The target was the ribosome maturation factor RimM from Terrabacteria group bacterium ANGP1.

Target sequence: MVAPAGHRRKRVAGAQRPRGSGGSEDRIIVGEVVGAHGVRGDVRVAPVTDFPDRLLGLADAVLVSAGAARPVRVERSGRSGRVVLMKFQGTGTRGAAEALRGATVEIPARDALPLPPGQFYTFQVIGLEVRTPEGKAIGRIVDILRTGSNDVYVVRPPEGGEILLPAVDSVVQRIDIGAGELVARLPEWTS

Starting binder sequence: MRHPELSPEQLRALRQFRREFEARNGRFSRRYFEQAAVELLEFLAERGFTASEKRAGIEEFFQ

In silico complex, binder last:
């Protein structure tokens, strides 16, 4: 499906968000270690789809393995086909590099690359409070369904259940990341 | 099994809705991209799909 040229849409990038984070302390996943490269501790890192180049030039990151997170310094990186070769400070042998297989490479959410106006990362939209233009609180966004066209926001009211809102201009009136809210005009069939 | 949440009857209704939507609006038209999610969600609500069935219906419609 190809969107018509020039039409503005509400969009959410597909980067995965680590659990248990909120606010300025959130991290996003930008890659996954898929194996060792060579004998000096280099690793092969598969970039996530929404951040194909974010690993290049990265100086600091957090490695997460088996739920344990540790800060690391990146000594160098370079693209090699579909992966990025990376050397982390303190990882100096093939054995140490292989032990990192399956670890995620994460950065603070605030360091994510800017998106064009009207586009948002998943972590920016998940957790927003949904209100009507009149100020009535509806619930919080807990998930986003990707359609290839307009996304669908999954809103959970405090009383439970789910309200599905299409991310189109007739419904989504304003997204205010700083205020933590999204203003939506509810279609009649949502009640 | 791609959408085990959906009954054969629900799949038939959803596919019929998709054909009718495409007949009214054309495939890959501006209306298709702007309105498909809205009209689909209305259809799912009017037919009483549960939350998990609605999610599955959206995936089936747009795949």
């Amino acid at each position: 499906m190809v969107a018509p040229a020039g039409h503005r849409r509400k969009r959410v990038a597909g980067a995965q968000r680590p659990r248990g984070s909120g606010g300025s302390e959130d991290r996003i996943i930008v890659g996954e270690v898929v194996g060792a490269h060579g004998v000096r501790g280099d690793v092969r890192v598969a970039p996530v789809t929404d951040f194909p180049d974010r690993l290049l030039g990265l100086a600091d990151a957090v490695l997460v393995s088996a739920g344990a997170a540790r800060p690391v310094r990146v000594e160098r990186s370079g693209r090699s086909g579909r992966v990025v070769l990376m050397k982390f400070q303190g990882t100096g042998t093939r054995g140490a590099a292989e032990a990192l297989r399956g670890a995620t490479v994460e950065i603070p959410a605030r360091d994510a690359l800017p998106l064009p106006p009207g586009q948002f990362y998943t972590f920016q939209v998940i957790g927003l409070e949904v209100r009507t233009p009149e100020g009535k609180a509806i619930g919080r966004i807990v998930d986003i369904l990707r359609t290839g066209s307009n996304d669908v926001y999954v809103v959970r009211p405090p009383e439970g259940g789910e309200i599905l809102l299409p991310a189109v201009d007739s419904v989504v009136q304003r997204i205010d990341i700083g205020a933590g809210e999204l203003v939506a005009r509810l279609p009649e069939w949502t009640s | 099994m791609r959408h085990p949440e959906l009954s054969p009857e629900q799949l038939r209704a959803l596919r019929q809705f998709r054909r009718e939507f495409e007949a009214r609006n054309g495939r890959f038209s501006r209306r298709y991209f702007e309105q498909a999610a809205v009209e689909l969600l209305e259809f799912l609500a009017e037919r009483g799909f549960t939350a998990s069935e609605k999610r599955a219906g959206i995936e089936e419609f747009f795949q």

The structures and binding effects described here came from a structure prediction model and are best read as informed guesses, not measurements.

## Step 1: A37Q

The edit A37Q replaced an alanine in the binder's second helix that only grazed the target's Asn150, Val152 and Pro166. It was predicted to be harmful. No reliable binding arrangement emerged, perhaps because a polar amide suited the nonpolar valine and proline poorly.

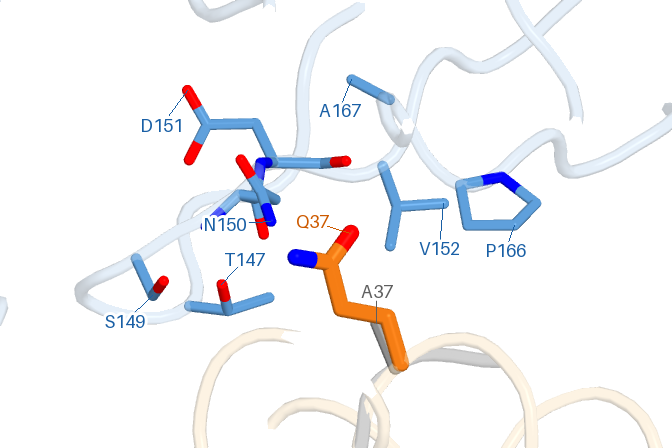
A37Q near target Asn150, Val152 and Pro166, with the old side chain gray, the new one orange and target residues blue. The close-ups each come from a single predicted structure, whose polar contacts are dashed; the description keeps to bonds found in a majority of the models.

## Step 2: F33Q and R55Y

Binder Phe33, in helix 2, lay against the target's Met1, Val2, Pro4 and Ser149, with a backbone hydrogen bond to Ser149. Binder Arg55, in helix 3, formed salt bridges with target Asp143 and Glu162 and contacted Leu145 and Val154. Together, F33Q and R55Y were predicted to be harmless but brought no gain. The glutamine merely brushed target Ser149 and Asn150. The tyrosine retained Leu145 and hydrogen-bonded to Glu162, possibly offsetting the lost salt bridges.

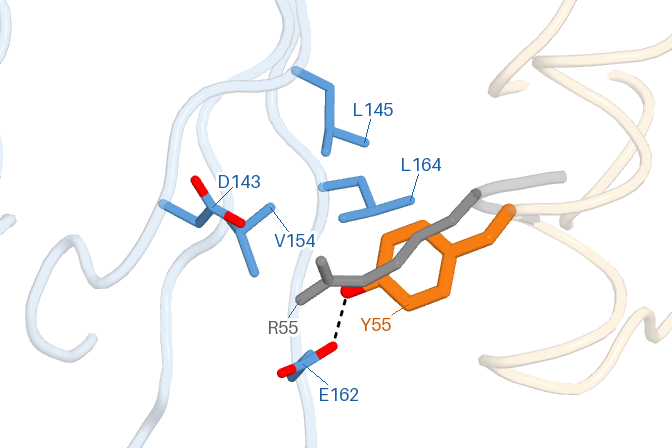
R55Y beside target Asp143, Leu145, Val154 and Glu162.

## Step 3: F33L and F62L

F33L and F62L removed two binder rings, one against the target's N-terminus and Ser149, the other in helix 3 against target Thr147. The variant was expected to be a much weaker binder and could not be placed with confidence. Since glutamine had been tolerated at position 33, suspicion fell on F62L, although neither edit was tested alone.

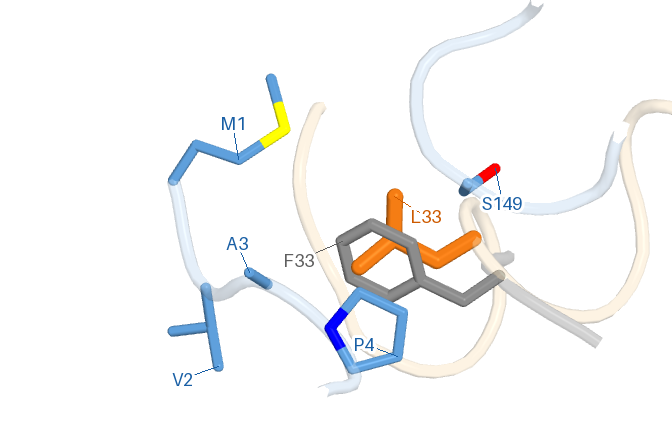
F33L beside target Met1, Val2, Pro4 and Ser149.

## Step 4: V38P

Binder Val38, in helix 2, rested on target Pro166 and Val168. V38P was expected to reduce affinity sharply, and the complex became uncertain. Proline cannot donate a backbone hydrogen bond, so it probably distorted this contact helix.

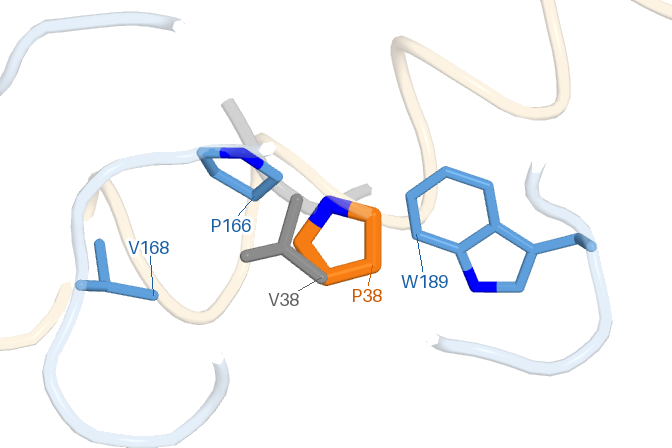
V38P with target Pro166, Val168 and Trp189.

## Step 5: R18Y and E34M

R18Y altered a helix 1 residue with no lasting target contact, while E34M replaced a helix 2 glutamate that lay against and hydrogen-bonded to target His7. The pair was predicted to be harmful. The tyrosine remained uninvolved and the methionine only skimmed target Asn150, though binder Ile58 settled onto target Leu145. Losing the His7 bond was a plausible but unisolated cause.

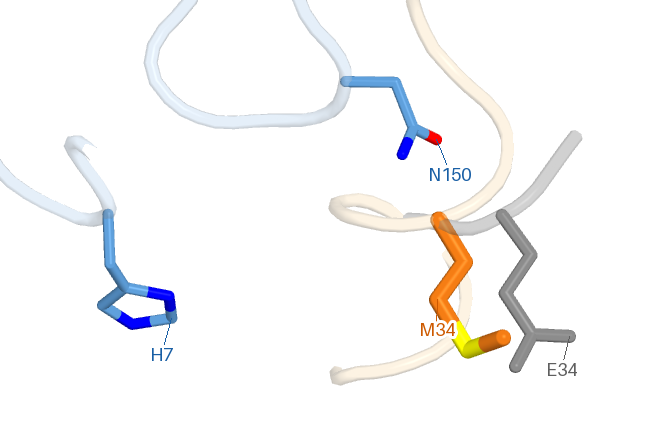
E34M near target His7 and Asn150.

## Step 6: E34L

E34L, made alone, replaced the same binder partner of target His7. A large drop in affinity was expected, and no dependable complex was obtained. Leucine, like methionine, could not reproduce the hydrogen bond, which may have mattered in the starting design.

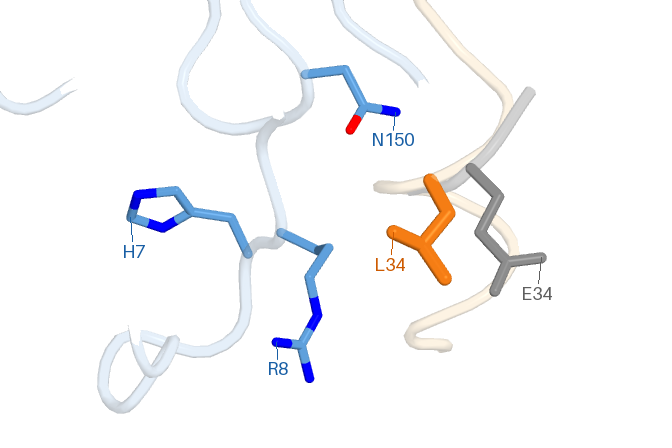
E34L near target His7, Arg8 and Asn150.

## Step 7: Y32F and A51M

Binder Tyr32, in a loop, had no persistent target contact, and Ala51, in helix 3, scarcely reached target Glu162. Y32F with A51M was expected to leave affinity about unchanged. The phenylalanine stayed uninvolved. The methionine lay across target Glu162 and Leu164, but binder Arg55 lost target Val154, so gain and loss may have cancelled.

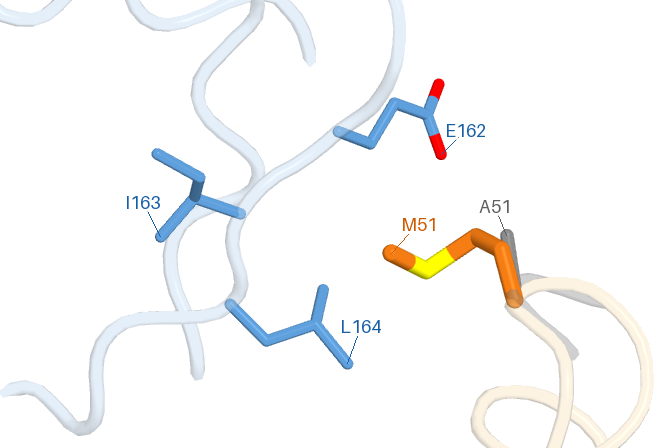
A51M beside target Glu162, Ile163 and Leu164.

## Step 8: A37L

A37L enlarged the binder alanine that fell just short of target Asn150, Val152 and Pro166. The variant was expected to be a stronger binder and became the best design so far. Leucine packed against all three, apparently filling the gap with nonpolar surface that glutamine had lacked. Nearby, binder Glu34 now rested on target Val168, while binder Leu41 gave up Val152.

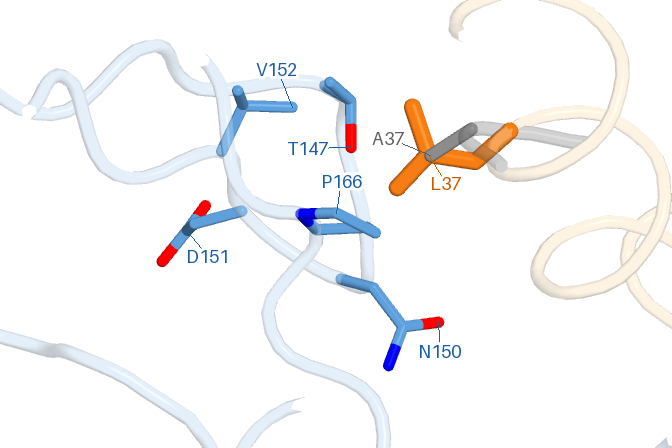
A37L among target Asn150, Val152 and Pro166.

## Step 9: F33E and E34H

In the best design so far, binder Phe33 lay along the target loop of Thr147, Gly148 and Ser149, and Glu34 touched target Val168. F33E with E34H was expected to reduce affinity. The binder shifted; the histidine kept Val168, but the new glutamate kept only Ser149. Poorer coverage of the loop may have contributed.

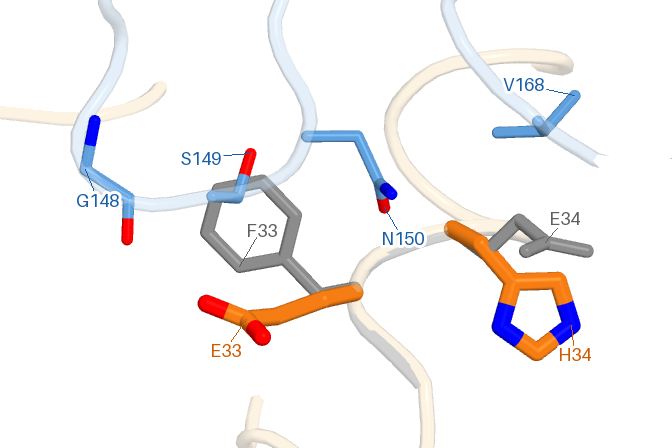
F33E and E34H near target Gly148, Ser149, Asn150 and Val168, with the old binder laid onto the new pose.

## Step 10: E34P

E34P put proline in place of the binder glutamate resting on target Val168. It was predicted to be harmless, without improving on the best design so far. The proline made only glancing contact with target His7, Asn150 and Val168. Helices often accept proline in their first turn, and with Leu37 present the glutamate may have mattered less.

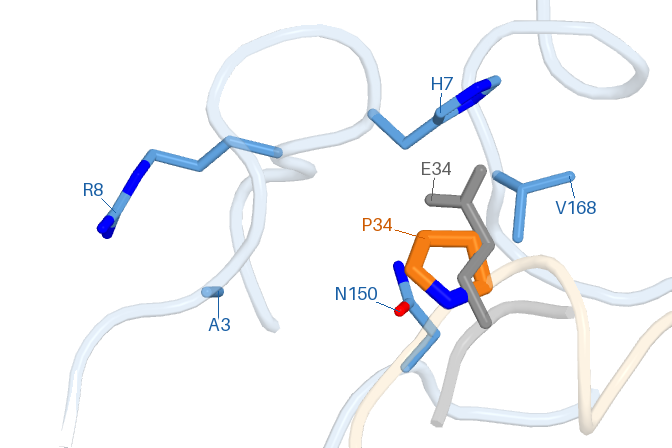
E34P near target His7, Asn150 and Val168.

## Step 11: V38P

V38P was repeated alongside Leu37, where the binder valine contacted target Pro166. The result was expected to be a weaker binder. The binder changed position, bringing the proline against target Trp189. Binder Leu37 lost target Asn150 and Val152, and binder Phe33 traded Ser149 for Asn150, Pro166 and Val168. Proline this far into the helix again seemed disruptive.

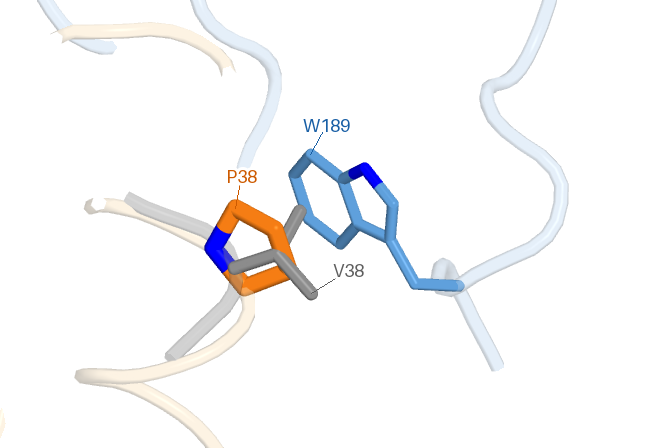
V38P beside target Trp189, with the old binder laid onto the new pose.

## Step 12: E34Q and L37F

E34Q changed the binder residue on target Val168, and L37F the one against Asn150, Val152 and Pro166. The combination was predicted to be very harmful. The glutamine made little contact, while the phenylalanine reached target Val152, Leu164, Pro166 and Trp189 in a displaced complex. Binder Leu41, Glu42 and Lys54 lost contacts, and binder Arg55 approached the like-charged target Arg156. The ring was perhaps too bulky, though E34Q could have shared responsibility.

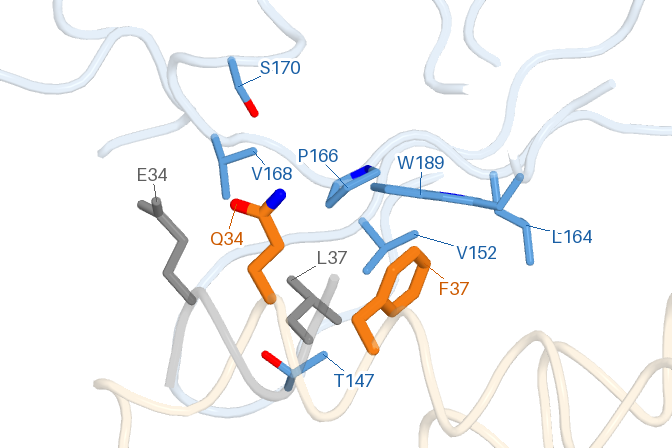
L37F and E34Q with target Val152, Leu164, Pro166, Val168 and Trp189.

## Step 13: E42R and R55Q

Binder Glu42, in helix 2, leaned on target Trp189, while Arg55 bridged target Asp143 and Glu162 and touched Leu145. E42R with R55Q was expected to reduce affinity greatly, and the binder found no credible placement. Glutamine lacked both arginine's charge and tyrosine's broad packing surface, which may explain why it fared worse than the earlier replacement, although E42R confounded the comparison.

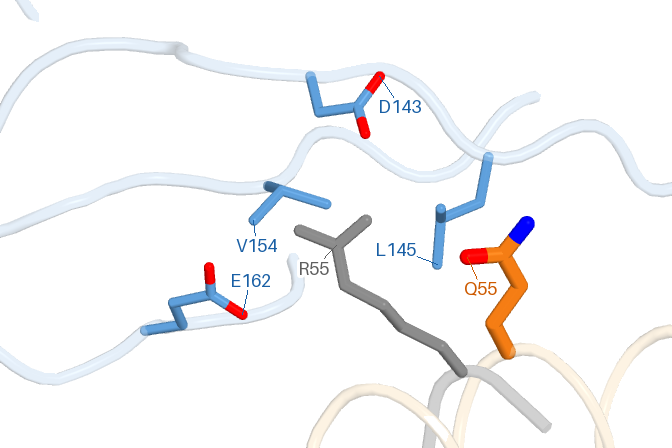
R55Q beside target Asp143, Leu145, Val154 and Glu162.

## Step 14: E42R and I58V

E42R, at the binder's contact with target Trp189, was next paired with I58V, which shortened a helix 3 residue only lightly touching target Leu145, Thr147 and Leu164. The pair was expected to enhance affinity and gave the new best design so far. The arginine lay on Trp189, possibly benefiting from a cation–π attraction, and the valine sat against Leu145. Neither edit could be credited alone, but the result pointed to R55Q as the problem in the preceding step.

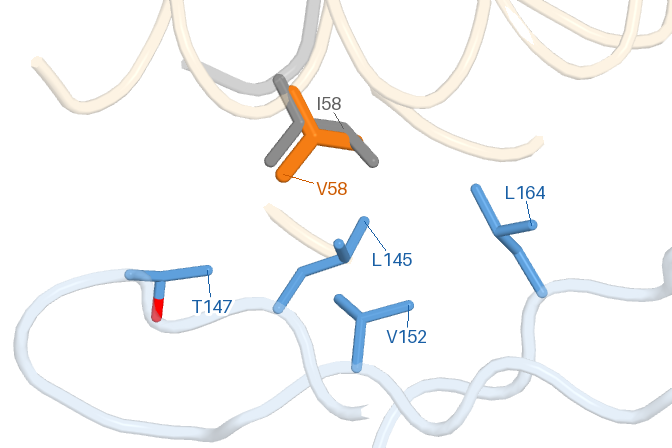
I58V near target Leu145, Thr147 and Leu164.

## Step 15: F33H

F33H exchanged the binder ring lying along target Thr147, Gly148 and Ser149. It was predicted to be helpful and was kept. Histidine preserved those contacts and added a hydrogen bond to Thr147, suggesting that a flat ring with polar atoms suited this small, polar loop.

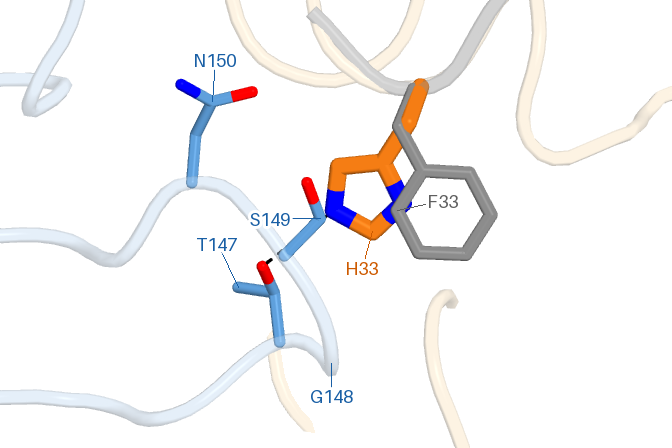
F33H against target Thr147, Gly148 and Ser149.

## The resulting design and the target's preferences

The overall best design carried F33H, A37L, E42R and I58V. Its interface was modelled with confidence, and it was expected to be a much stronger binder than the starting design.

Final binder sequence: MRHPELSPEQLRALRQFRREFEARNGRFSRRYHEQALVELLRFLAERGFTASEKRAGVEEFFQ

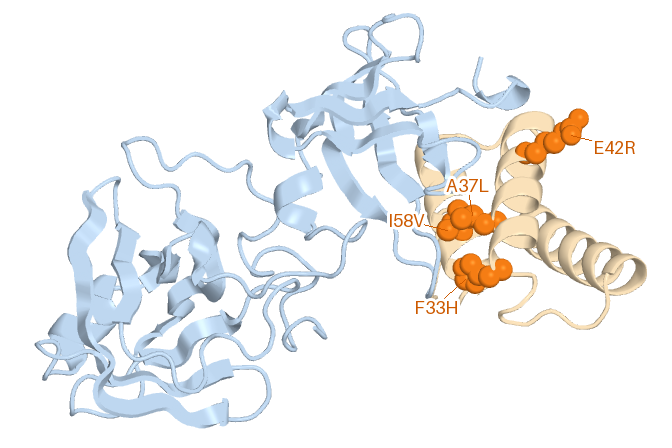
The whole final complex, with the target pale blue, the binder pale orange and side chains that differ from the start as orange spheres.

The predictions favored a nonpolar face on binder helix 2, with Leu37, Val38, Leu41 and Ala45 covering the target's Val152, Leu164, Pro166, Val168 and Trp189. Position 37 did best with a medium-sized aliphatic residue. Beside this patch, binder His33 supplied a hydrogen-bonding ring for the target's Thr147 loop, and binder Arg42 a long cationic side chain for Trp189, the latter favored only together with Val58.

On helix 3, the favored design kept Arg55 against the target's acidic Asp143 and Glu162, though tyrosine was tolerated in one pairing. Binder Lys54, Val58 and Phe62 covered target Leu164, Leu145 and Thr147, respectively.

The predictions argued against glutamine at binder position 37, proline at 38 and, at least in the starting design, leucine at 34. More tentatively, because they appeared only in pairs, they disfavored leucine or glutamate at 33, methionine at 34, phenylalanine at 37, glutamine at 55 and leucine at 62.